Substitutions in a minibinder against a Hymenobacter DUF7674 protein

The target is a DUF7674 domain-containing protein from Hymenobacter.

Target sequence: MISPTHVKEFLVSHFPELAPELNVPENQHSLPRQLRIFAVFTQQAAEEGSLTTLKECLVVADLLRAEDEQLAHAIQNTYLRGLHFKQNAYSAQLARLLMPTQLYAVFARN

Starting binder sequence: DKEALELIEEVRKIAEGKVDKAAKRKLQKLLHKIMKILDAMENKAPPSDKKLKSKVKRAKKKTLQLMFIALRDGPLDKKKFKKVLNELEKIVKS

Modelled complex:
Amino acid sequence: MISPTHVKEFLVSHFPELAPELNVPENQHSLPRQLRIFAVFTQQAAEEGSLTTLKECLVVADLLRAEDEQLAHAIQNTYLRGLHFKQNAYSAQLARLLMPTQLYAVFARN
Amino acid sequence: DKEALELIEEVRKIAEGKVDKAAKRKLQKLLHKIMKILDAMENKAPPSDKKLKSKVKRAKKKTLQLMFIALRDGPLDKKKFKKVLNELEKIVKS
């Protein structure tokens, strides 16, 4: 079970390279800031063609969305809004093909 | 076309060798570059050139197939990868 106060630790366990930024004092207690950082990281993976990392990001986002209602709202309103996958046909195909089904349903409604 | 064919050849050489996790990531990045070239070709194509647009769409579909073969866990399905790569090359040369 992942509580909203443990999202930083969960993200670092999956993506150790995020630790320096997530551990900055302004970020380490702010769920919205942590999810913006995660969204930027996800977007960078897509733009670089790091598709394995991109898929892992989207799976982790879906796990967080499923964990509780506060996290689901934060994924919808902060994380997914920070993704620019609708900007062209290729990035839209990546979202459709790589996002877990429930995450995509929320993404497509935004 | 020449840049996409050069990238296809790089992809082929990696796929014919030992394909560990690092090689799979390299395949993914090269296929991403091919997709960006094809997307640029589609965007620059005159609306009236339906033959070029159809060719590019078919090439993009094959490139996506290759990407998902390279995304699967475990050993690369080399026979399927080579078959689809040959089909992509034919489309690009046509």

All structures and outcomes here are computed predictions, and none has been tested experimentally.

Round 1. Met35, on the binder's second helix, rests against target Tyr90. What happens on changing methionine 35 to glutamine?

Prediction: The calculation strongly disfavors it and cannot place the binder reliably. A polar amide is probably a poor replacement for a nonpolar side chain against the tyrosine ring. The starting design remains the parent sequence.

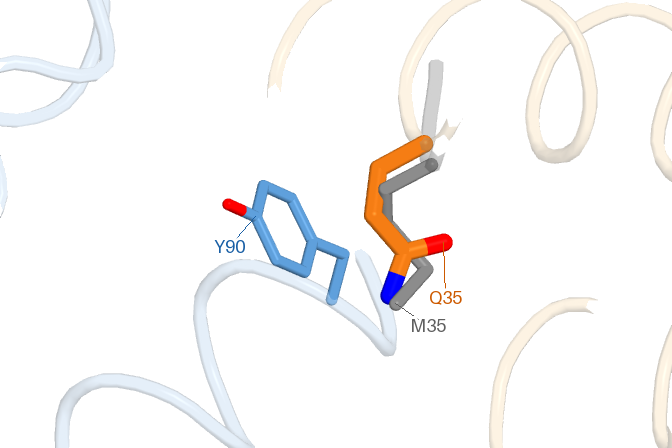
Methionine 35 to glutamine beside target Tyr90, with the old side chain gray, the new one orange and target residues blue. Only one of the repeated predictions is pictured each time, with dashes for its possible hydrogen bonds; the text goes by what most predictions agree on, which may be fewer bonds.

Round 2. Binder His32, on the same helix, lies against target Gly49 and Tyr90 and hydrogen bonds to Tyr90 and the Glu47 backbone. How does histidine 32 to leucine fare?

Prediction: It underperforms badly in silico, leaving the binding mode uncertain. Leucine offers similar bulk but cannot make histidine's hydrogen bonds, a likely cause.

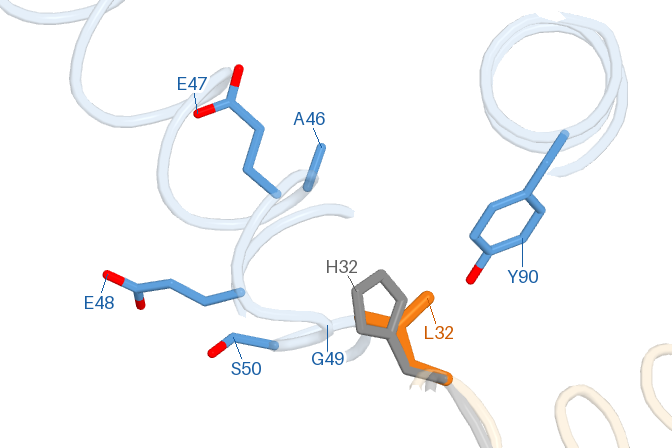
Histidine 32 to leucine, overlaid on the parent pose near target Glu47, Gly49 and Tyr90.

Round 3. At that same contact with target Glu47, Gly49 and Tyr90, what does histidine 32 to proline do?

Prediction: It is heavily disfavored, and no dependable complex emerges. Proline lacks histidine's polar ring and may also distort the helix.

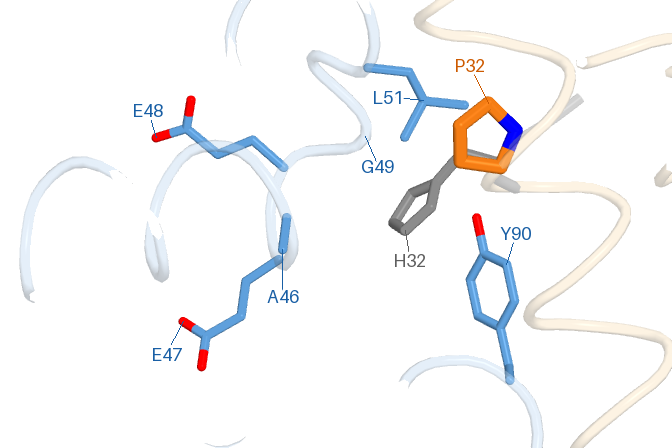
Histidine 32 to proline, overlaid on the parent pose near target Glu47, Gly49 and Tyr90.

Round 4. Phe68, on the binder's third helix, leans on target Leu97. What follows from phenylalanine 68 to methionine?

Prediction: The variant outperforms in silico and becomes the parent sequence. Met68 reaches both Leu97 and Leu98, while binder Gln28 gains contact with target Leu51. A flexible nonpolar chain may settle among these leucines more easily than a rigid ring.

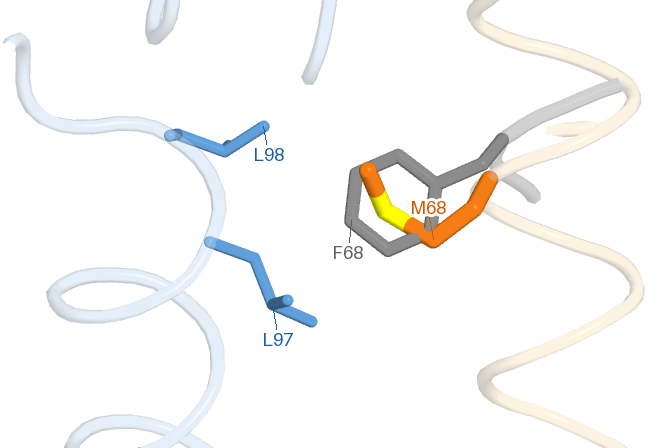
Phenylalanine 68 to methionine beside target Leu97 and Leu98.

Round 5. Gln28, on the binder's second helix, touches target Leu51 and hydrogen bonds to the side chain and backbone of Thr52. What is the effect of glutamine 28 to glutamate?

Prediction: The calculation rates it about level with the parent sequence, which stays. Glu28 keeps the Thr52 bonds but leaves Leu51. Binder Arg25 gains a hydrogen bond to Thr52, and binder Leu64 loses target Leu97. Matching glutamine's length and bonding probably makes the charge tolerable.

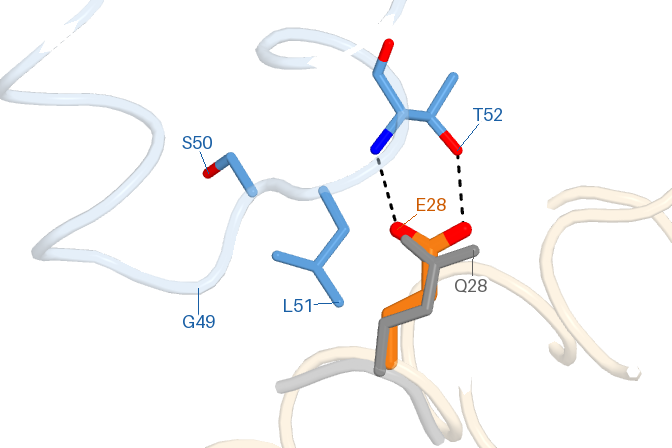
Glutamine 28 to glutamate beside target Leu51 and Thr52.

Round 6. Lys36, on the binder's second helix, only grazes target Glu47. How does lysine 36 to glutamate compare?

Prediction: It is disfavored by the calculation. Glu36 is just as marginal a contact, so the contacts offer no explanation. Repulsion from Glu47, replacing a loose attraction, is plausible.

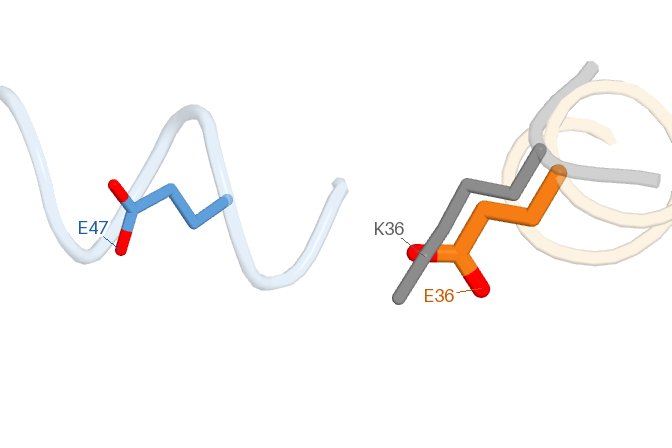
Lysine 36 to glutamate near target Glu47.

Round 7. Met67, on the binder's third helix, touches target Leu51 and Tyr90. What comes of methionine 67 to isoleucine?

Prediction: The calculation favors it, and it is carried forward. Ile67 keeps Tyr90 but gives up Leu51, so added contact is not the reason. A stiffer nonpolar side chain may sit better against the ring.

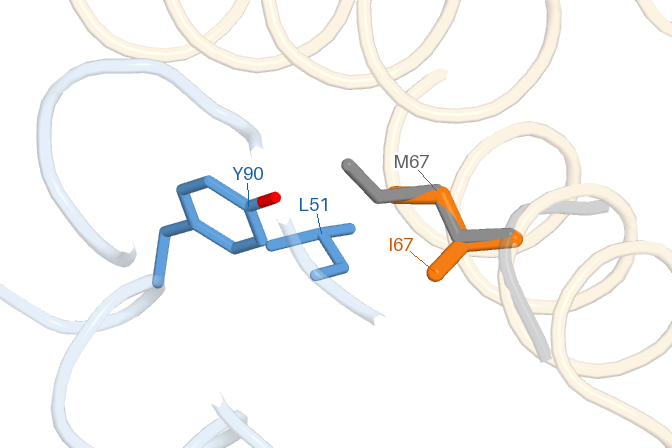
Methionine 67 to isoleucine beside target Leu51 and Tyr90.

Round 8. Binder His32 still bonds to target Tyr90 and the Glu47 backbone while lying against Gly49. What about histidine 32 to arginine?

Prediction: Arginine underperforms by a wide margin in silico, with no trustworthy placement of the binder. It can donate hydrogen bonds, but is probably too long to reproduce histidine's geometry.

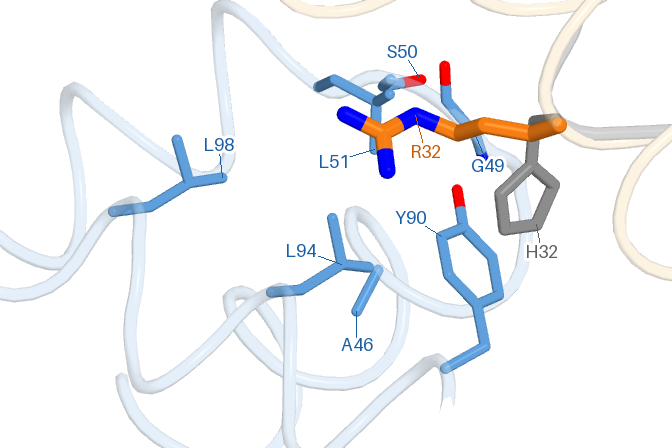
Histidine 32 to arginine, overlaid on the parent pose near target Gly49, Leu51 and Tyr90.

Round 9. Leu64, on the binder's third helix, sits against target Leu97. What does leucine 64 to aspartate do?

Prediction: The substitution is strongly disfavored. Asp64 touches Gln93 as well as Leu97, while binder Arg25 loses contact with target Thr52. Pressing a carboxylate against leucine likely strips away its water with little in return.

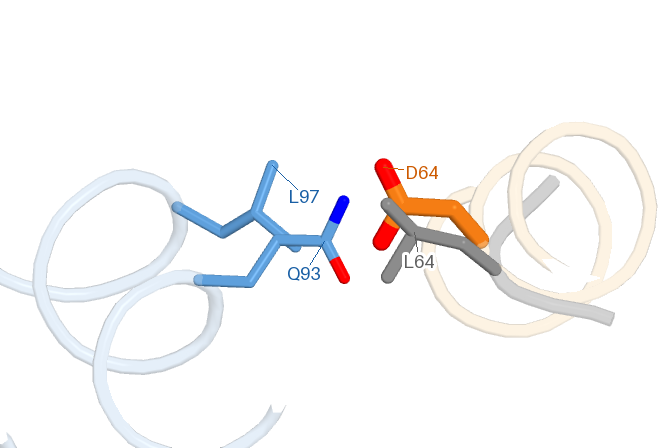
Leucine 64 to aspartate beside target Gln93 and Leu97.

Round 10. Asp39, on the binder's second helix, just brushes target Asn88. How does aspartate 39 to glutamate fare?

Prediction: It outperforms in silico and joins Met68 and Ile67 in the parent sequence. Glu39 lies against target Tyr90. The extra methylene apparently reaches the ring while preserving the charge, and glutamate generally suits helices better than aspartate.

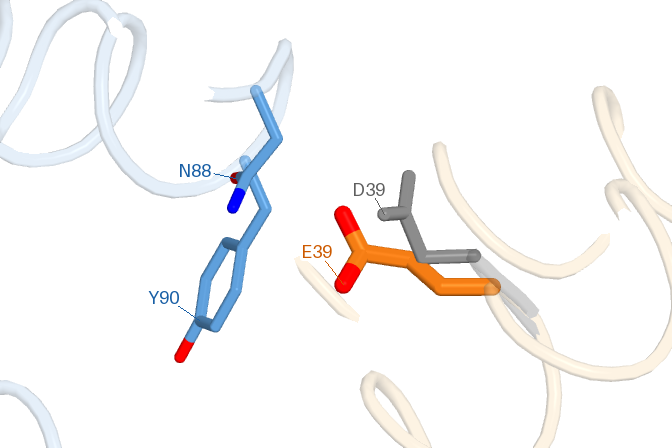
Aspartate 39 to glutamate near target Asn88 and Tyr90.

Round 11. Binder Gln28 meets target Leu51 and hydrogen bonds to Thr52. What results from glutamine 28 to alanine?

Prediction: The calculation disfavors it. Ala28 touches Leu51 but cannot bond to Thr52. Elsewhere, binder Leu64 reaches target Tyr90, and target Lys55 gains a hydrogen bond from the binder's Leu71 backbone and a salt bridge with binder Asp73. These gains seemingly do not offset the loss at Thr52.

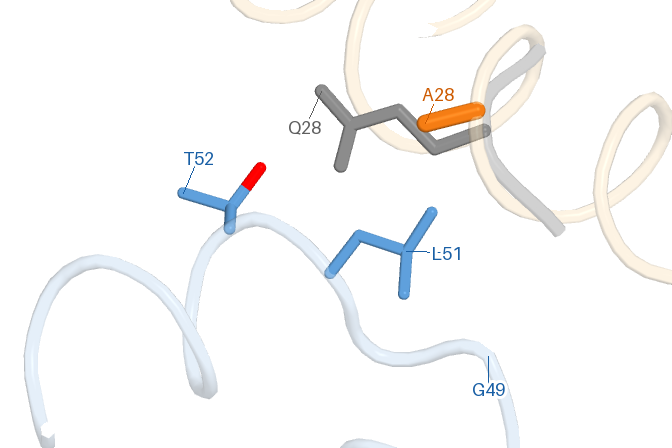
Glutamine 28 to alanine beside target Leu51 and Thr52.

Round 12. Binder His32 holds its ring against target Gly49 and Tyr90, bonding to Tyr90 and the Glu47 backbone. How does histidine 32 to phenylalanine compare?

Prediction: It greatly underperforms in silico, and the complex becomes uncertain. Aromatic character alone seems insufficient. Together with leucine, proline and arginine, this suggests the site needs both histidine's compact shape and its ring nitrogens.

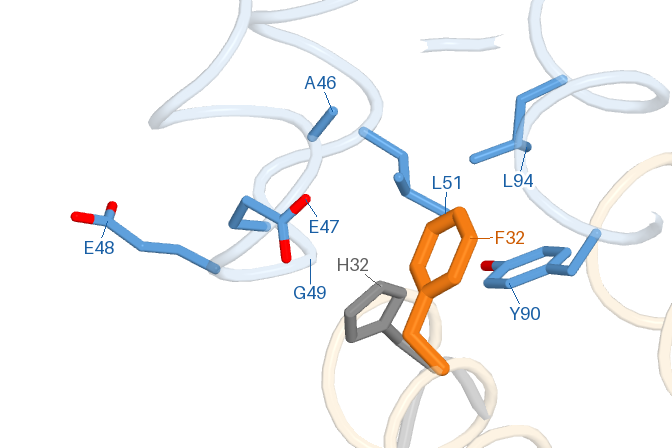
Histidine 32 to phenylalanine, overlaid on the parent pose near target Glu47, Gly49 and Tyr90.

Round 13. Lys29, on the binder's second helix, hydrogen bonds to Ser50 in a target loop. What happens with lysine 29 to arginine?

Prediction: The calculation shows no real preference, and lysine stays. Arg29 loses the Ser50 bond and only skims Glu48 and Gly49, while binder Glu39 gains a hydrogen bond to the target's Tyr90 backbone. The Ser50 bond may be dispensable, or the changes may cancel.

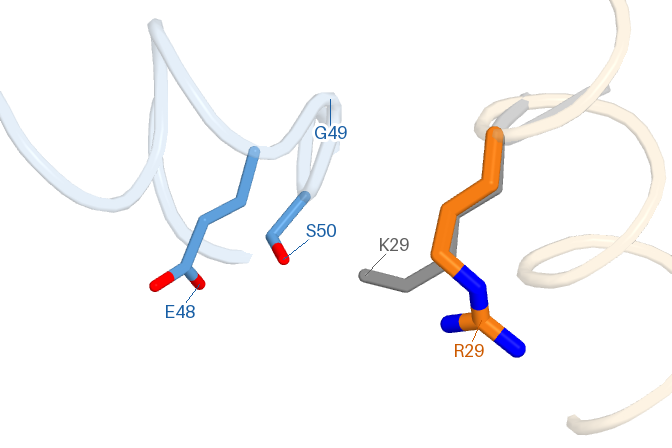
Lysine 29 to arginine near target Glu48, Gly49 and Ser50.

Round 14. Binder Met35 still rests on target Tyr90. What is the effect of methionine 35 to histidine?

Prediction: The calculation disfavors it sharply. His35 keeps contact with Tyr90, and binder Leu64 shifts from target Leu97 to Tyr90. As with glutamine, a more polar side chain seems ill suited to this spot.

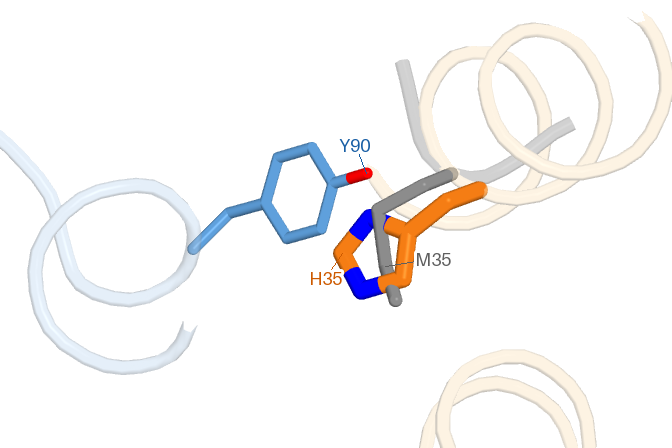
Methionine 35 to histidine beside target Tyr90.

Round 15. With binder Gln28 touching target Leu51 and bonded to Thr52, what does glutamine 28 to methionine do?

Prediction: The variant underperforms severely in silico. Met28 makes only glancing contact with Gly49, Leu51 and Thr52. Binder Arg25 loses target Thr52, and binder Leu71 loses target Leu98. Methionine forfeits the hydrogen bonds, as alanine does, and its bulk may also unsettle neighboring contacts.

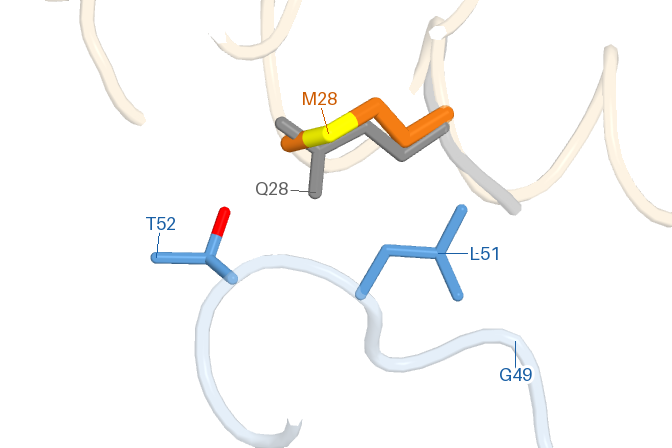
Glutamine 28 to methionine near target Gly49, Leu51 and Thr52.

Round 16. At the same contact with target Leu51 and Thr52, how does glutamine 28 to arginine fare?

Prediction: It is strongly disfavored, and the binder's position cannot be predicted with confidence. Arginine is probably too long, and it cannot accept a hydrogen bond from the Thr52 backbone as glutamine and glutamate can.

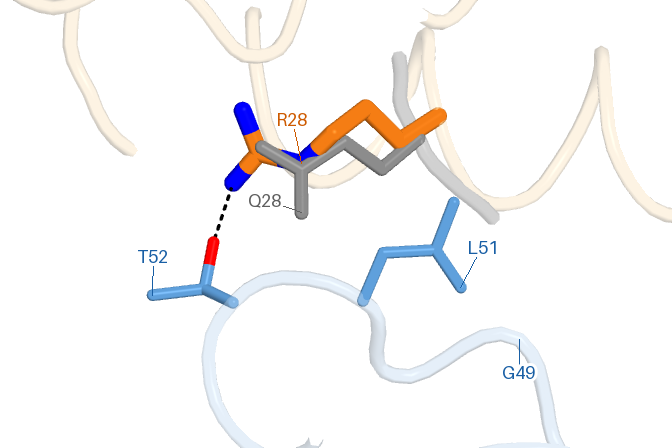
Glutamine 28 to arginine near target Gly49, Leu51 and Thr52.

Round 17. Binder Glu39 lies against target Tyr90. What follows from glutamate 39 to tryptophan?

Prediction: Tryptophan underperforms markedly in silico. Trp39 touches Ala89 and Tyr90, but binder Gln28, Ile67 and Met68 lose target Leu51, Tyr90 and Leu97, respectively. The bulky ring may lever the binder away from those contacts.

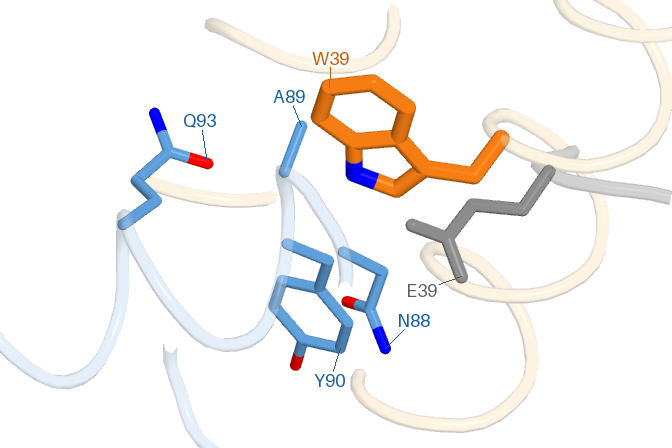
Glutamate 39 to tryptophan beside target Ala89 and Tyr90.

Round 18. Starting again from binder Glu39 against target Tyr90, what about glutamate 39 to arginine?

Prediction: The calculation heavily disfavors it and finds no convincing binding mode. Like tryptophan, arginine is larger and removes the negative charge, so either size or charge could be responsible.

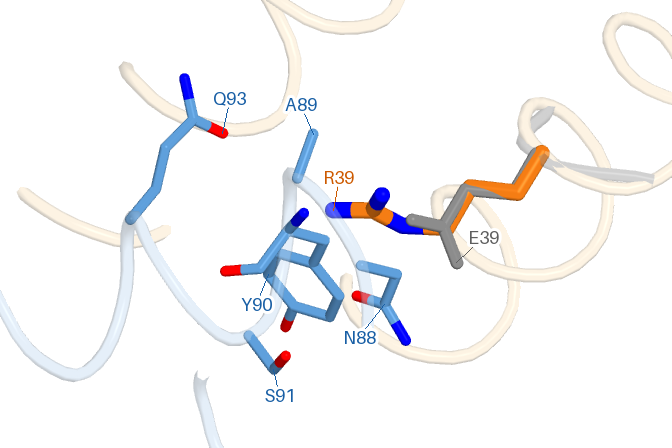
Glutamate 39 to arginine, overlaid on the parent pose near target Asn88, Tyr90 and Gln93.

Round 19. Binder Gln28 touches target Leu51 and bonds to the side chain and backbone of Thr52. What does glutamine 28 to aspartate do?

Prediction: It underperforms by a large margin in silico. Asp28 keeps Leu51 and the bond to the Thr52 side chain, but misses the backbone. Glutamate is tolerated, so charge alone is an unlikely cause. Since alanine suffers less, aspartate may pay extra for holding a charge too short of its partner, or for its weak helix preference.

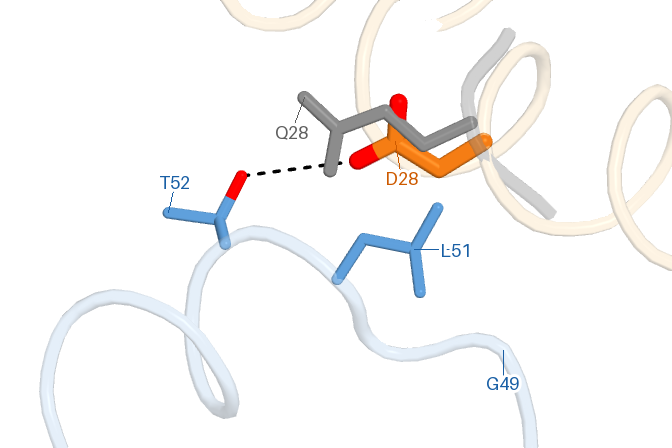
Glutamine 28 to aspartate beside target Leu51 and Thr52.

The best design overall is the one from round 10, carrying phenylalanine 68 to methionine, methionine 67 to isoleucine and aspartate 39 to glutamate. It far outperforms the starting design in silico, and its interface is predicted with confidence.

Final binder sequence: DKEALELIEEVRKIAEGKVDKAAKRKLQKLLHKIMKILEAMENKAPPSDKKLKSKVKRAKKKTLQLIMIALRDGPLDKKKFKKVLNELEKIVKS

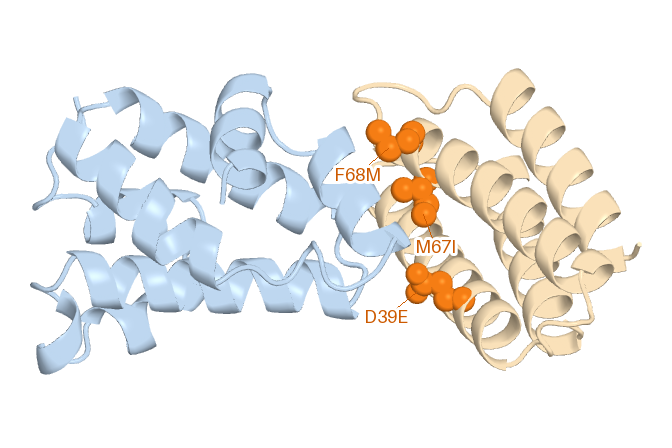
The final complex, with the target pale blue, the binder pale orange and the side chains that differ from the start as orange spheres.

The predictions favor a binder that surrounds target Tyr90 and bonds to the backbone nearby. On the binder's second helix, they favor histidine at 32 for Tyr90 and the Glu47 backbone, nonpolar methionine at 35, and glutamate at 39, long enough to reach the tyrosine. Position 28 does best with glutamine or glutamate, which bond to both the side chain and backbone of target Thr52. Position 29 accepts lysine or arginine, and lysine is preferred to glutamate at 36, near target Glu47.

On the third helix, the predictions favor nonpolar side chains: leucine at 64 against target Gln93 and Leu97, isoleucine at 67 against Tyr90, and methionine at 68 against Leu97 and Leu98. Binder Leu71 covers target Leu51 and Leu98, and binder Arg25 meets target Thr52 and Thr53, though neither position is varied here. The calculations argue against replacing His32, putting polar residues at 35 or aspartate at 64, losing the Thr52 backbone bond at 28, and placing bulky or positive side chains at 39.